# What a minibinder needs to hold a HEPN domain-containing protein

The target is a HEPN domain-containing protein from Lachnospiraceae.

Target sequence: MQRIDPERKNHIQEGFILVQPTLLAIAKADLITAERLVDSDNKYIKHQAAYMTQQSIEKTLKYLIDLKTGSQPWGHDLEKLIRLAKSSGILIPETIDKHKTLYSSWEAVTRYYPQAIIRRDMIQKAITATKDWHYRLKNEGIK

Starting binder, an 85-residue minibinder and the first reference: SMSKKEYKKLKVQDLIDAFLAKGNALLDASPDEYKAKAKQVRKLVKVMKKRLNSGEMDDLPKALLNYFRETIKFLKEKLGMSDDD

The predicted pose of the binder on its target:
């Protein structure tokens, strides 16, 4: 596995160098957005929490695969991305692997079906699993 | 309320709209409403499963087909239906 360059994660020097964004940084922001929206009484806003959670998982997978292989995969299909990640030696959280088909579907259904049935407890479960994943990646020096 | 035979005749999008609407109505049902709403959702779950399995919905993106399969599974569990229904 290619080593992660720890010097890239903190290039900020007083007022002059911005931290270069990574796909994982964007994935973390997507998850924070999902957390802020998931408890909304507005059904359509709650659906955006599901969408943003799917986006966070997708970007996390793409980032990790790129680190391992040198090539960033395309597409929104979490099942395909998880298969590729596993074949590349990436550990996938059990909850995300178990529910990958459902989580993957949120990208499409939230865009086009205003009456979609999306359970708040399933969104929160996905958020919690992804947040824990991001924490473990941080502890491994992956930013 | 519609019969199973009437649901079978709906165009694909109208069937999907009915499935989602009645599913939401069941999830929001008061105790007094639950039995009647559950009866409608049982009909729709069976019709949806048959139409998905027949290939009539195969023009839809894979992600949407998977969403409907997962949602059918959830509603069957909530309604105490067997895997064969």
């Amino acid at each position: 596995m290619q080593r992660i360059d720890p010097e890239r994660k903190n290039h900020i020097q007083e007022g002059f160098i911005l931290v270069q964004p990574t796909l994982l940084a964007i994935a973390k922001a997507d998850l924070i957005t999902a957390e802020r929206l998931v408890d909304s009484d507005n059904k359509y806003i709650k659906h955006q929490a599901a969408y943003m959670t799917q986006q966070s998982i997708e970007k996390t997978l793409k980032y990790l695969i790129d680190l391992k292989t040198g090539s960033q995969p395309w597409g929104h299909d979490l099942e395909k991305l998880i298969r590729l990640a596993k074949s590349s030696g990436i550990l996938i959280p059990e909850t995300i692997d178990k529910h990958k088909t459902l989580y993957s579907s949120w990208e499409a259904v939230t865009r086009y079906y205003p009456q979609a049935i999306i359970r708040r407890d399933m969104i929160q479960k996905a958020i919690t699993a992804t947040k824990d994943w991001h924490y473990r990646l941080k502890n491994e020096g992956i930013k | 309320s519609m019969s199973k035979k009437e649901y079978k005749k709906l165009k694909v999008q109208d069937l999907i709209d009915a499935f989602l609407a009645k599913g939401n109505a069941l999830l929001d049902a008061s105790p007094d409403e639950y039995k009647a709403k559950a009866k409608q959702v049982r009909k729709l779950v069976k019709v949806m499963k048959k139409r998905l399995n027949s290939g009539e919905m195969d023009d839809l993106p894979k992600a949407l087909l998977n969403y409907f399969r997962e949602t059918i599974k959830f509603l069957k569990e909530k309604l105490g239906m067997s895997d064969d229904d």

Every structure and every effect on binding described here is computed by a structure prediction model; none has been measured in a laboratory.

## Helix 4 and helix 2 against the target

Would you expect phenylalanine 74 to arginine, on the binder's helix 4, to destabilise the binder–target complex?

Prediction: Yes, the complex is likely strongly destabilised. In the reference, Phe74 lies against the target's Arg119. With Arg74 the model no longer settles on a reliable placement, so no new contacts can be read. A likely reason is charge: arginine brings a second positive group towards Arg119. The reference keeps Phe74.

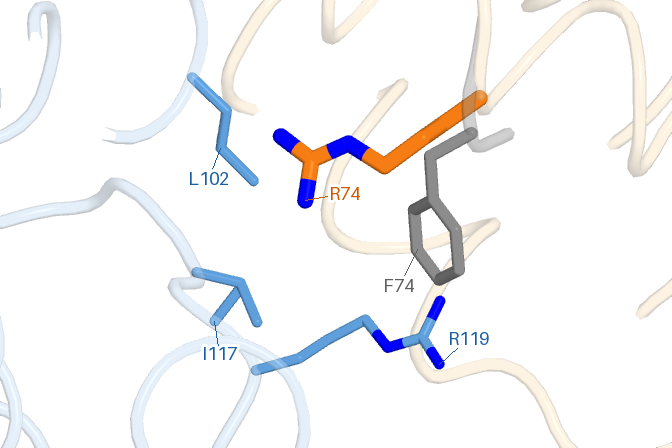
Phenylalanine 74 to arginine, with the old side chain in gray, the new one in orange and the target's Leu102, Ile117 and Arg119 in blue. Only one of the repeated predictions is pictured each time, with dashes for its possible hydrogen bonds; a bond that most other predictions lack is treated as absent in the text.

Any binding penalty from a triple mutant with isoleucine 16 to leucine on helix 2, plus leucine 64 to methionine and phenylalanine 74 to isoleucine on helix 4?

Prediction: Yes, a penalty. Ile16 rests on the target's Tyr113, and Leu16 hardly reaches it. Leu64 touches Ala108, Val109 and Tyr113; Met64 keeps Tyr113, adds Tyr112 and loses the other two. Ile74 swaps Arg119 for Leu102 and Met122, while the binder's Leu27 picks up Arg119. Perhaps the thinner packing on Tyr113 and Val109 matters, but the three mutations cannot be separated. None is kept.

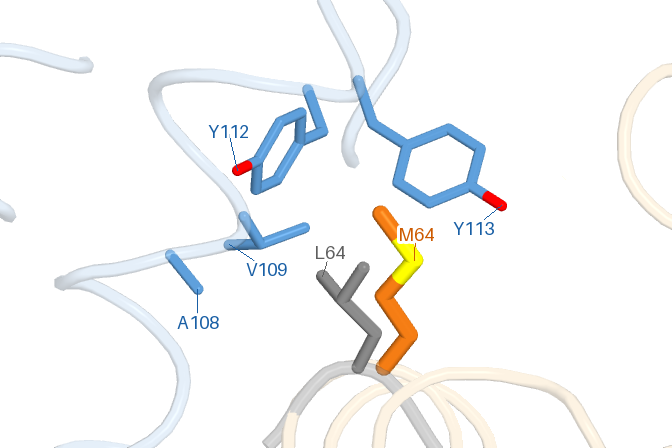
Leucine 64 to methionine, beside the target's Ala108, Val109, Tyr112 and Tyr113.

Could you kindly advise me whether leucine 20 to isoleucine and asparagine 24 to tyrosine on helix 2, combined with leucine 64 to phenylalanine and tyrosine 67 to leucine on helix 4, weaken or strengthen the grip of this binder on the target?

Prediction: They weaken it greatly, and the modelled interface is too uncertain to show new contacts. In the reference, Leu20 covers the target's Tyr113, Gln115, Ala116 and Ile117. Asn24 hydrogen-bonds to Lys43 and to the backbone of Gln115, and Tyr67 to the backbone of Ile117. One plausible factor is that leucine's side chain cannot replace Tyr67's hydrogen bond, though four mutations share the result. The reference stands.

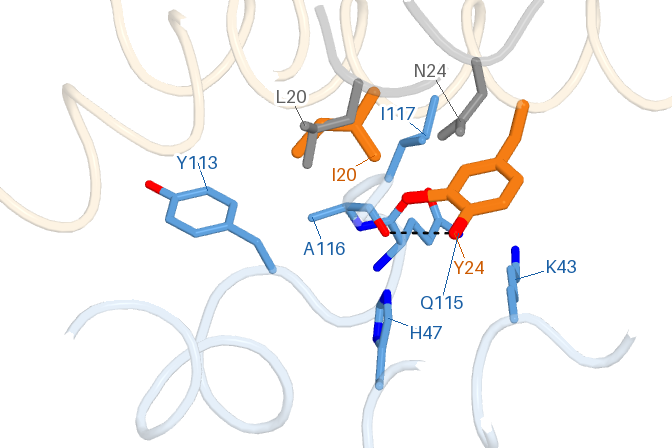
Asparagine 24 to tyrosine and leucine 20 to isoleucine, near the target's Lys43, His47, Tyr113, Gln115, Ala116 and Ile117.

## Position 20 and its neighbours

Gain, loss or no change from leucine 20 to phenylalanine, in the middle of helix 2?

Prediction: Gain. Phe20 touches the same four target residues as Leu20 did: Tyr113, Gln115, Ala116 and Ile117. Elsewhere, the binder's Tyr67 gives up its contact with Ala116. The likely benefit is a larger, aromatic surface facing the target's Tyr113 and its neighbours. This single mutation is carried forward, so the reference now has Phe20.

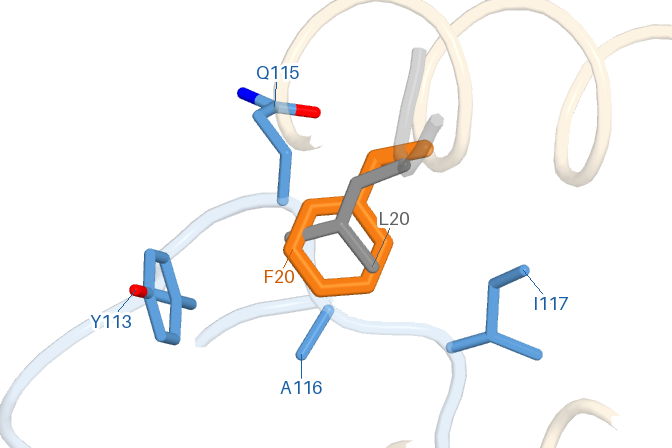
Leucine 20 to phenylalanine, facing the target's Tyr113, Gln115, Ala116 and Ile117.

Were the binder to carry leucine 27 to valine, further along helix 2, how would it fare against the target relative to the reference?

Prediction: Likely much worse than the reference. Leu27 only grazes the target's Ile117, and Val27 does little more, grazing Ile117 and Arg119. The larger shifts are elsewhere: the binder's Ile16 and Phe68 lose Tyr113 and Leu64 loses Tyr112, while Tyr67 regains Ala116. The loss may come from this weakened tyrosine packing, but why so small a trim would cause it is unclear. Leu27 stays.

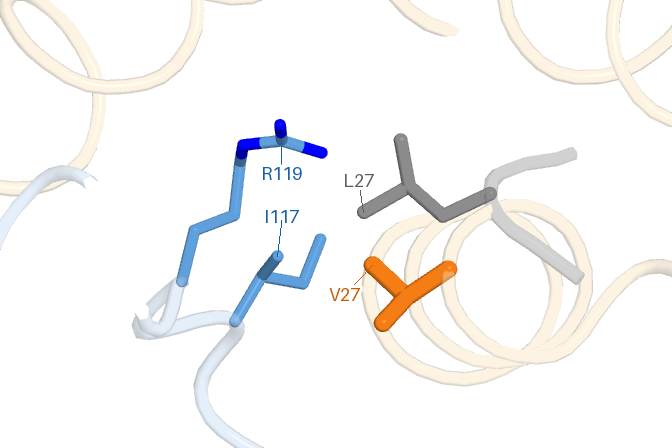
Leucine 27 to valine, near the target's Ile117 and Arg119.

In what direction, if any, would phenylalanine 20 to tyrosine, leucine 64 to methionine, asparagine 66 to arginine and phenylalanine 74 to tyrosine move binding to the target?

Prediction: Sharply downward, despite several new contacts. Arg66 forms salt bridges with the target's Asp77 and Glu79, and Tyr74 gains a hydrogen bond to Asp121. Against that, Tyr20 loses Tyr113 and Ile117, Met64 keeps only Tyr113, and Ile16 and Phe68 let go of Tyr113. Asn24 also loses its bond to Lys43. The added polar contacts probably do not repay the lost packing, though no single mutation can be blamed. The reference is unchanged.

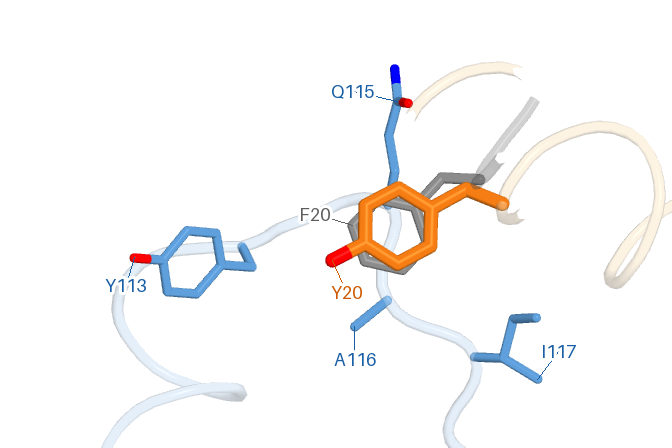
Phenylalanine 20 to tyrosine, near the target's Tyr113, Gln115, Ala116 and Ile117.

Would you expect phenylalanine 20 to proline, proline 61 to serine in the loop before helix 4, and glutamate 70 to arginine on helix 4 to destabilise the binder–target complex?

Prediction: Yes, the complex is likely strongly destabilised, with no dependable placement at the interface. Phe20 covers four target residues and Glu70 packs on Thr101 and Leu102, while Pro61 has no steady contact. Proline commonly disrupts a helix, so position 20 is a natural suspect, but the mutations are not tested apart. All three are dropped.

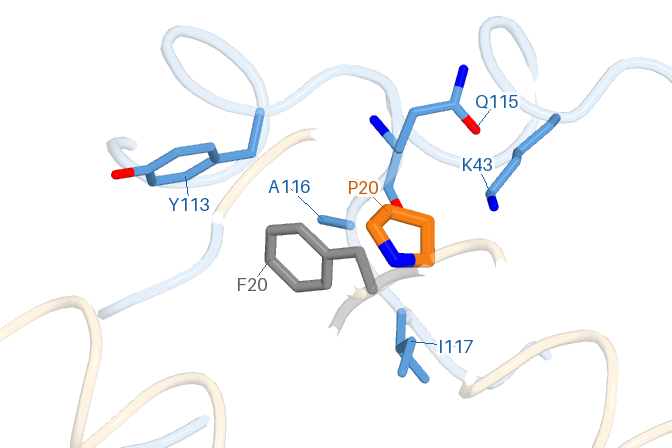
Phenylalanine 20 to proline, laid onto the earlier design's pose, with the target's Lys43, Tyr113, Gln115, Ala116 and Ile117.

## The packing face and far end of helix 4

Any binding penalty from alanine 63 to glycine, near the start of helix 4?

Prediction: Yes, a penalty. Both residues only brush the target's Ser105 and Ala108, so direct contact explains little. The visible change is that the binder's Phe68 loses Tyr113. Glycine makes helices more flexible, which may loosen the neighbouring residues. Ala63 remains.

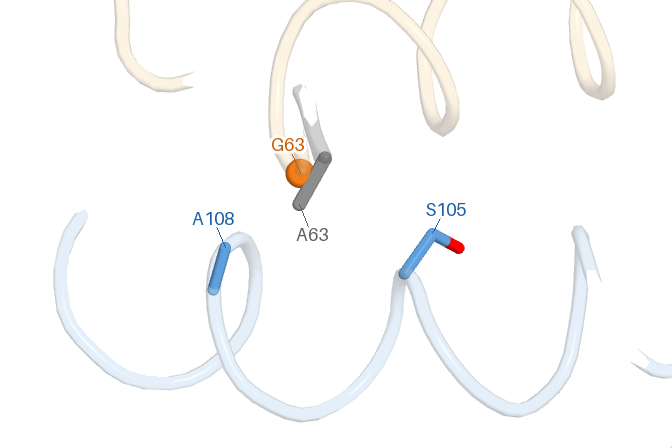
Alanine 63 to glycine, near the target's Ser105 and Ala108.

Could you kindly advise me whether phenylalanine 74 to glutamate weakens or strengthens the grip of this binder on the target?

Prediction: Weakens it. Glu74 forms a salt bridge with the target's Arg119 and also reaches Met122, and the binder's Phe19 and Leu27 gain Ile117. Yet Ile16 and Phe20 lose Tyr113, and Leu64 loses Ala108. The opposite charge suits Arg119, but it seems not to make up for the packing lost elsewhere. Phe74 is retained.

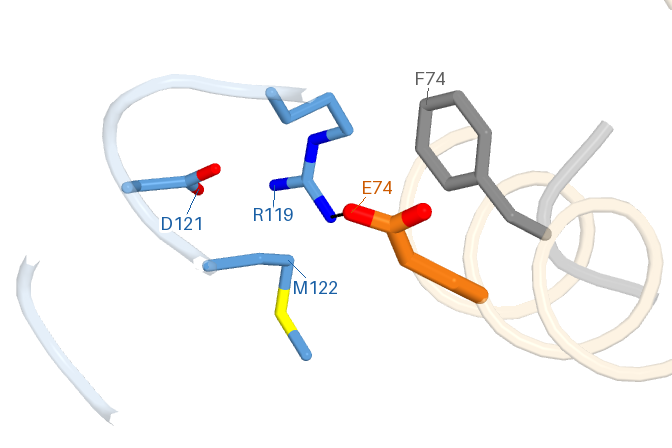
Phenylalanine 74 to glutamate, near the target's Arg119, Asp121 and Met122.

Gain, loss or no change from leucine 64 to phenylalanine?

Prediction: Loss, and a large one. Phe64 touches exactly the residues Leu64 did, the target's Ala108, Val109, Tyr112 and Tyr113, so the contacts do not explain the result. The ring's greater bulk may fit poorly here, but that is only an inference. Leu64 stays.

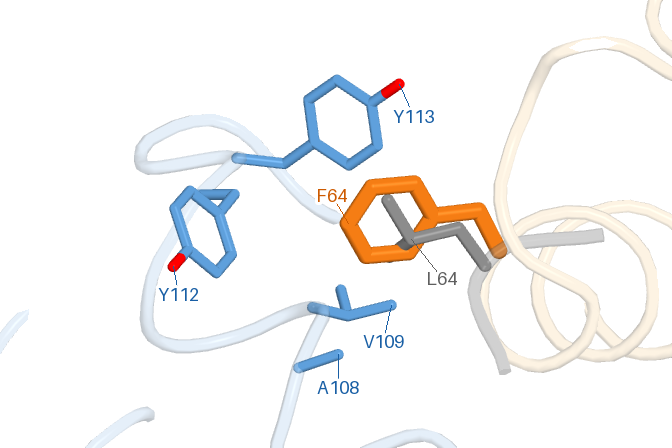
Leucine 64 to phenylalanine, beside the target's Ala108, Val109, Tyr112 and Tyr113.

Were the binder to carry glycine 23 to alanine on helix 2, leucine 60 to isoleucine in the loop and leucine 64 to methionine, how would it fare against the target relative to the reference?

Prediction: Likely much worse than the reference, with no trustworthy contacts to inspect. Gly23 and Leu60 merely skim the target's Ile117 and Tyr113, whereas Leu64 is well packed. Replacing its compact side chain with a longer, more flexible one may contribute, but the triple mutant cannot show which mutation matters. None is adopted.

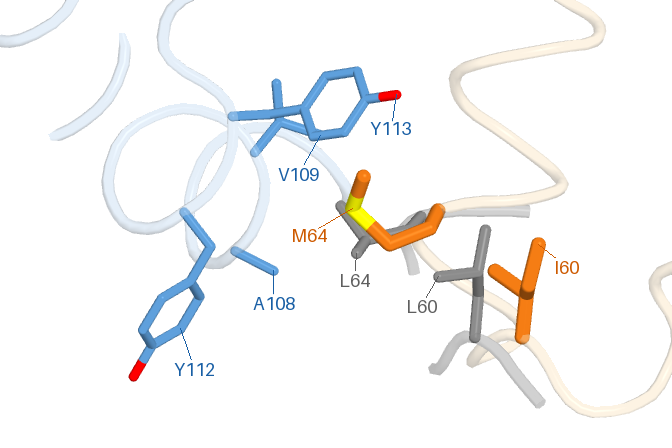
Leucine 64 to methionine and leucine 60 to isoleucine, near the target's Ala108, Val109, Tyr112 and Tyr113.

In what direction, if any, would leucine 27 to valine, leucine 64 to isoleucine, asparagine 66 to glycine and phenylalanine 74 to glutamate move binding to the target?

Prediction: Upward. Val27 now packs on the target's Arg119, and Glu74 pairs with that arginine and touches Met122, although it sits near the like-charged Asp121. Ile64 keeps Ala108, Val109 and Tyr113, while Gly66 nearly gives up Thr101. Valine 27 and glutamate 74 are each unfavourable alone, so the benefit appears to depend on the combination; a better shared fit around Arg119 is one possibility. All four join Phe20 in the new reference.

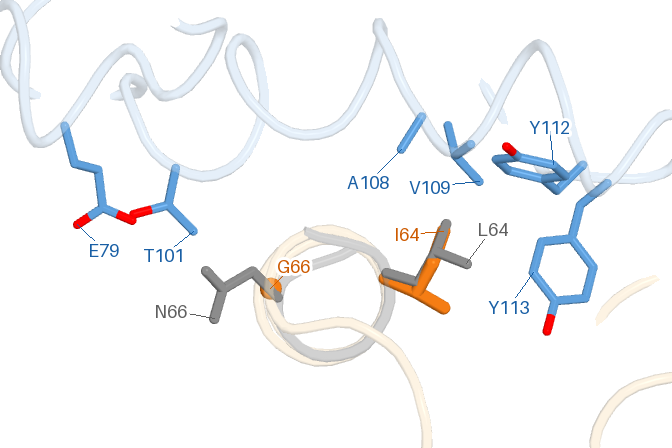
Leucine 64 to isoleucine and asparagine 66 to glycine, near the target's Glu79, Thr101, Ala108, Val109, Tyr112 and Tyr113.

## Tyrosine 67 and the surrounding contacts

Would you expect isoleucine 16 to methionine, phenylalanine 20 to leucine and tyrosine 67 to tryptophan to destabilise the binder–target complex?

Prediction: Yes, the complex is likely strongly destabilised, and the model offers no firm interface. The reference's Tyr67 packs on the target's Val109, Ala116 and Ile117 and hydrogen-bonds to the backbone of Ile117. Tryptophan is bulkier and may crowd that site, while Leu20 gives up the aromatic ring. Their shares cannot be divided. The reference holds.

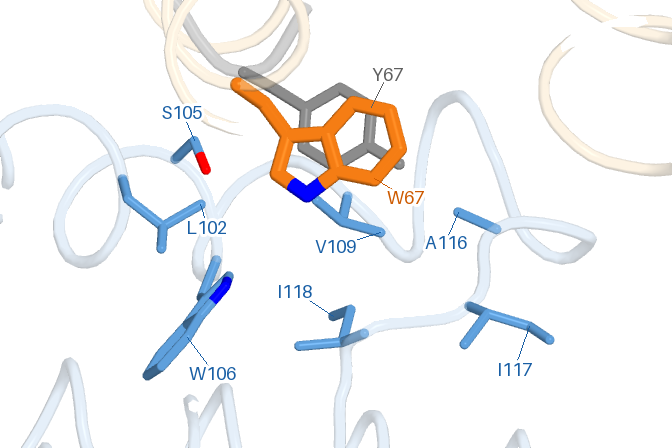
Tyrosine 67 to tryptophan, near the target's Leu102, Ser105, Trp106, Val109, Ala116, Ile117 and Ile118.

Any binding penalty from leucine 60 to methionine, alanine 63 to glutamate, tyrosine 67 to leucine and lysine 78 to arginine, the last near the end of helix 4?

Prediction: Yes, a heavy penalty, again without a clear modelled interface. Leu60 and Ala63 have only marginal contacts, and Lys78 lies near the target's like-charged Arg119, a charge that arginine preserves. Leucine 67 cannot make tyrosine's side-chain hydrogen bond to the backbone of Ile117, a likely but unisolated contributor. Nothing is carried over.

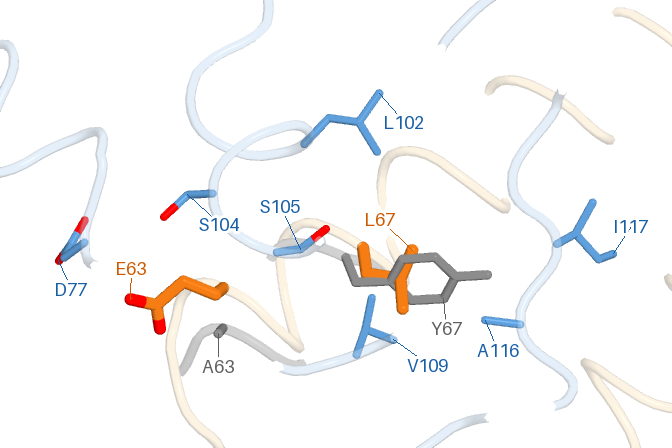
Tyrosine 67 to leucine and alanine 63 to glutamate, near the target's Asp77, Leu102, Ser104, Ser105, Val109, Ala116 and Ile117.

Could you kindly advise me whether isoleucine 16 to phenylalanine, phenylalanine 19 to tryptophan, phenylalanine 20 to methionine and glutamate 74 to glutamine weaken or strengthen the grip of this binder on the target?

Prediction: They weaken it greatly. Phe16 still only skims the target's Tyr113, and Trp19 still packs on Ile117. Met20 loses Ala116, Gln74 loses the salt bridge with Arg119, and the binder's Ile64 loses Ala108 and Val109. Glutamine carries no charge to pair with Arg119, which probably contributes, though four mutations act together. The reference is kept.

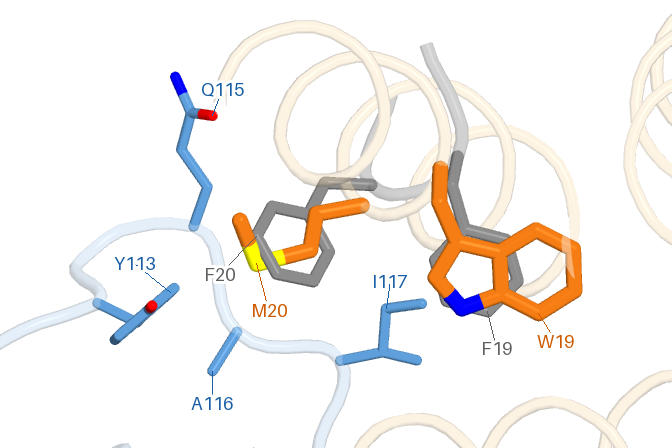
Phenylalanine 20 to methionine and phenylalanine 19 to tryptophan, near the target's Tyr113, Gln115, Ala116 and Ile117.

Gain, loss or no change from leucine 60 to phenylalanine, alanine 63 to glycine, isoleucine 64 to valine and tyrosine 67 to histidine?

Prediction: Loss, and a large one. Positions 60 and 63 keep their faint contacts. Val64 holds only the target's Tyr113, losing Ala108 and Val109, and His67 loses both its packing on Ile117 and the hydrogen bond to that residue's backbone. The binder's Phe19 and Glu74 also lose Ile117 and Met122. Valine's smaller side chain may leave a gap, but the effects are mixed. The reference remains as it was.

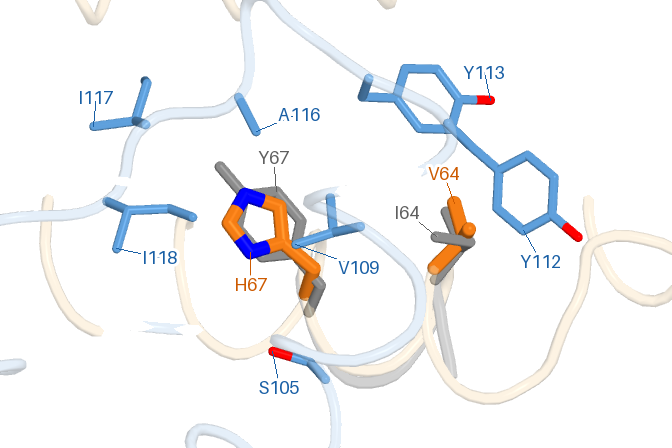
Tyrosine 67 to histidine and isoleucine 64 to valine, near the target's Ser105, Val109, Tyr112, Tyr113, Ala116, Ile117 and Ile118.

## Helix 1, the helix 2 core and the charged edge

Were the binder to carry lysine 8 to glutamate, on helix 1, how would it fare against the target relative to the reference?

Prediction: Likely on par with the reference. Neither Lys8 nor Glu8 has a steady contact with the target, so even a reversal of charge has little to act on. The reference keeps Lys8.

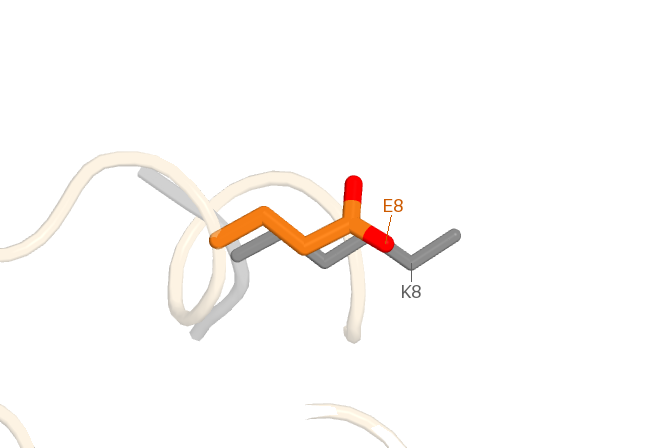
Lysine 8 to glutamate, with no target residue close enough to be drawn.

In what direction, if any, would lysine 8 to glutamate, valine 12 to isoleucine and phenylalanine 20 to histidine move binding to the target?

Prediction: Upward. Positions 8 and 12 touch nothing steadily on the target. His20 keeps Tyr113, Gln115 and Ile117 but loses Ala116, while the binder's Leu60, Pro61 and Ile64 all gain Tyr112. Since glutamate 8 alone is neutral, the gain probably involves one or both of the others. Histidine stays aromatic while adding polarity, which may suit this mixed surface. All three mutations enter the reference.

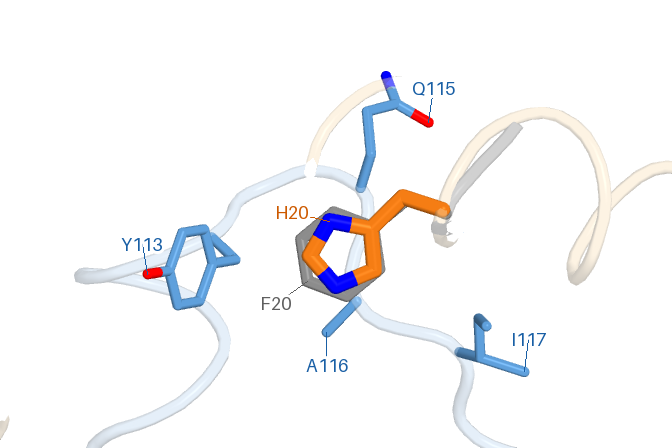
Phenylalanine 20 to histidine, near the target's Tyr113, Gln115, Ala116 and Ile117.

Would you expect lysine 62 to phenylalanine, phenylalanine 68 to tyrosine and glutamate 74 to aspartate, all on helix 4, to destabilise the binder–target complex?

Prediction: Yes, the complex is likely strongly destabilised. Phe62 loses lysine's salt bridge with the target's Asp77, and Tyr68 loses Tyr113. Asp74 keeps both the salt bridge with Arg119 and the contact with Met122. Ile16 and His20 also lose Tyr113, and Val27 loses Arg119. An uncharged ring cannot pair with Asp77, a probable part of the loss, but the mutations are not separated. All three are left out.

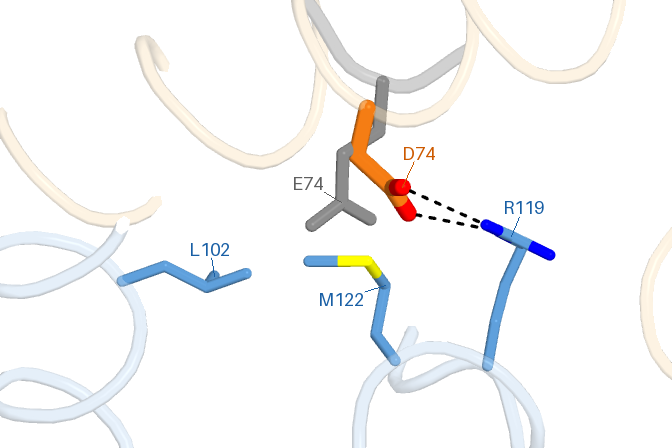
Glutamate 74 to aspartate, near the target's Leu102, Arg119 and Met122.

The best design overall is therefore the reference with Glu8, Ile12, His20, Val27, Ile64, Gly66 and Glu74, predicted to bind much better than the starting binder: SMSKKEYEKLKIQDLIDAFHAKGNALVDASPDEYKAKAKQVRKLVKVMKKRLNSGEMDDLPKAILGYFRETIKELKEKLGMSDDD

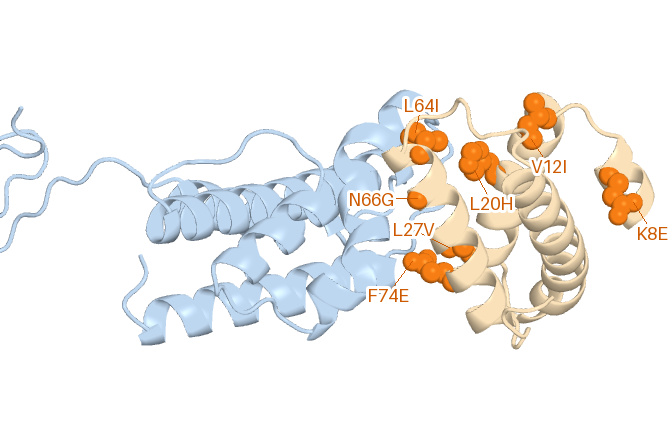
The whole final complex, with the target in pale blue, the binder in pale orange and the side chains that differ from the start as orange spheres.

## What this target wants from a binder

The predictions favor two binder helices closing around the target's Tyr113 and the stretch from Gln115 to Arg119. On helix 2, position 20 favors an aromatic ring: phenylalanine helps alone and histidine within a winning group, yet tyrosine appears in a losing one, so aromaticity is not sufficient. Isoleucine, leucine, methionine and proline there appear only in losing mutants. Asn24 is worth keeping for its hydrogen bonds to Lys43 and the backbone of Gln115.

On helix 4, position 64 favors a compact, branched aliphatic side chain. Phenylalanine fails there alone, while methionine and valine occur only in losing groups. Tyr67 combines packing with a hydrogen bond, and every mutant that replaces it fares much worse, always alongside other mutations. Lys62 suits Asp77, and Phe68 suits Tyr113, though their replacements are tested only together.

Near Arg119, avoid positive charge at position 74. Glutamate is favored there only in the company of the other mutations that arrived with it, as is valine at 27. Avoid glycine at 63, and expect little from changing the charge at position 8, which lies away from the target. The broader lesson is to judge a new contact by what the rest of the interface gives up for it.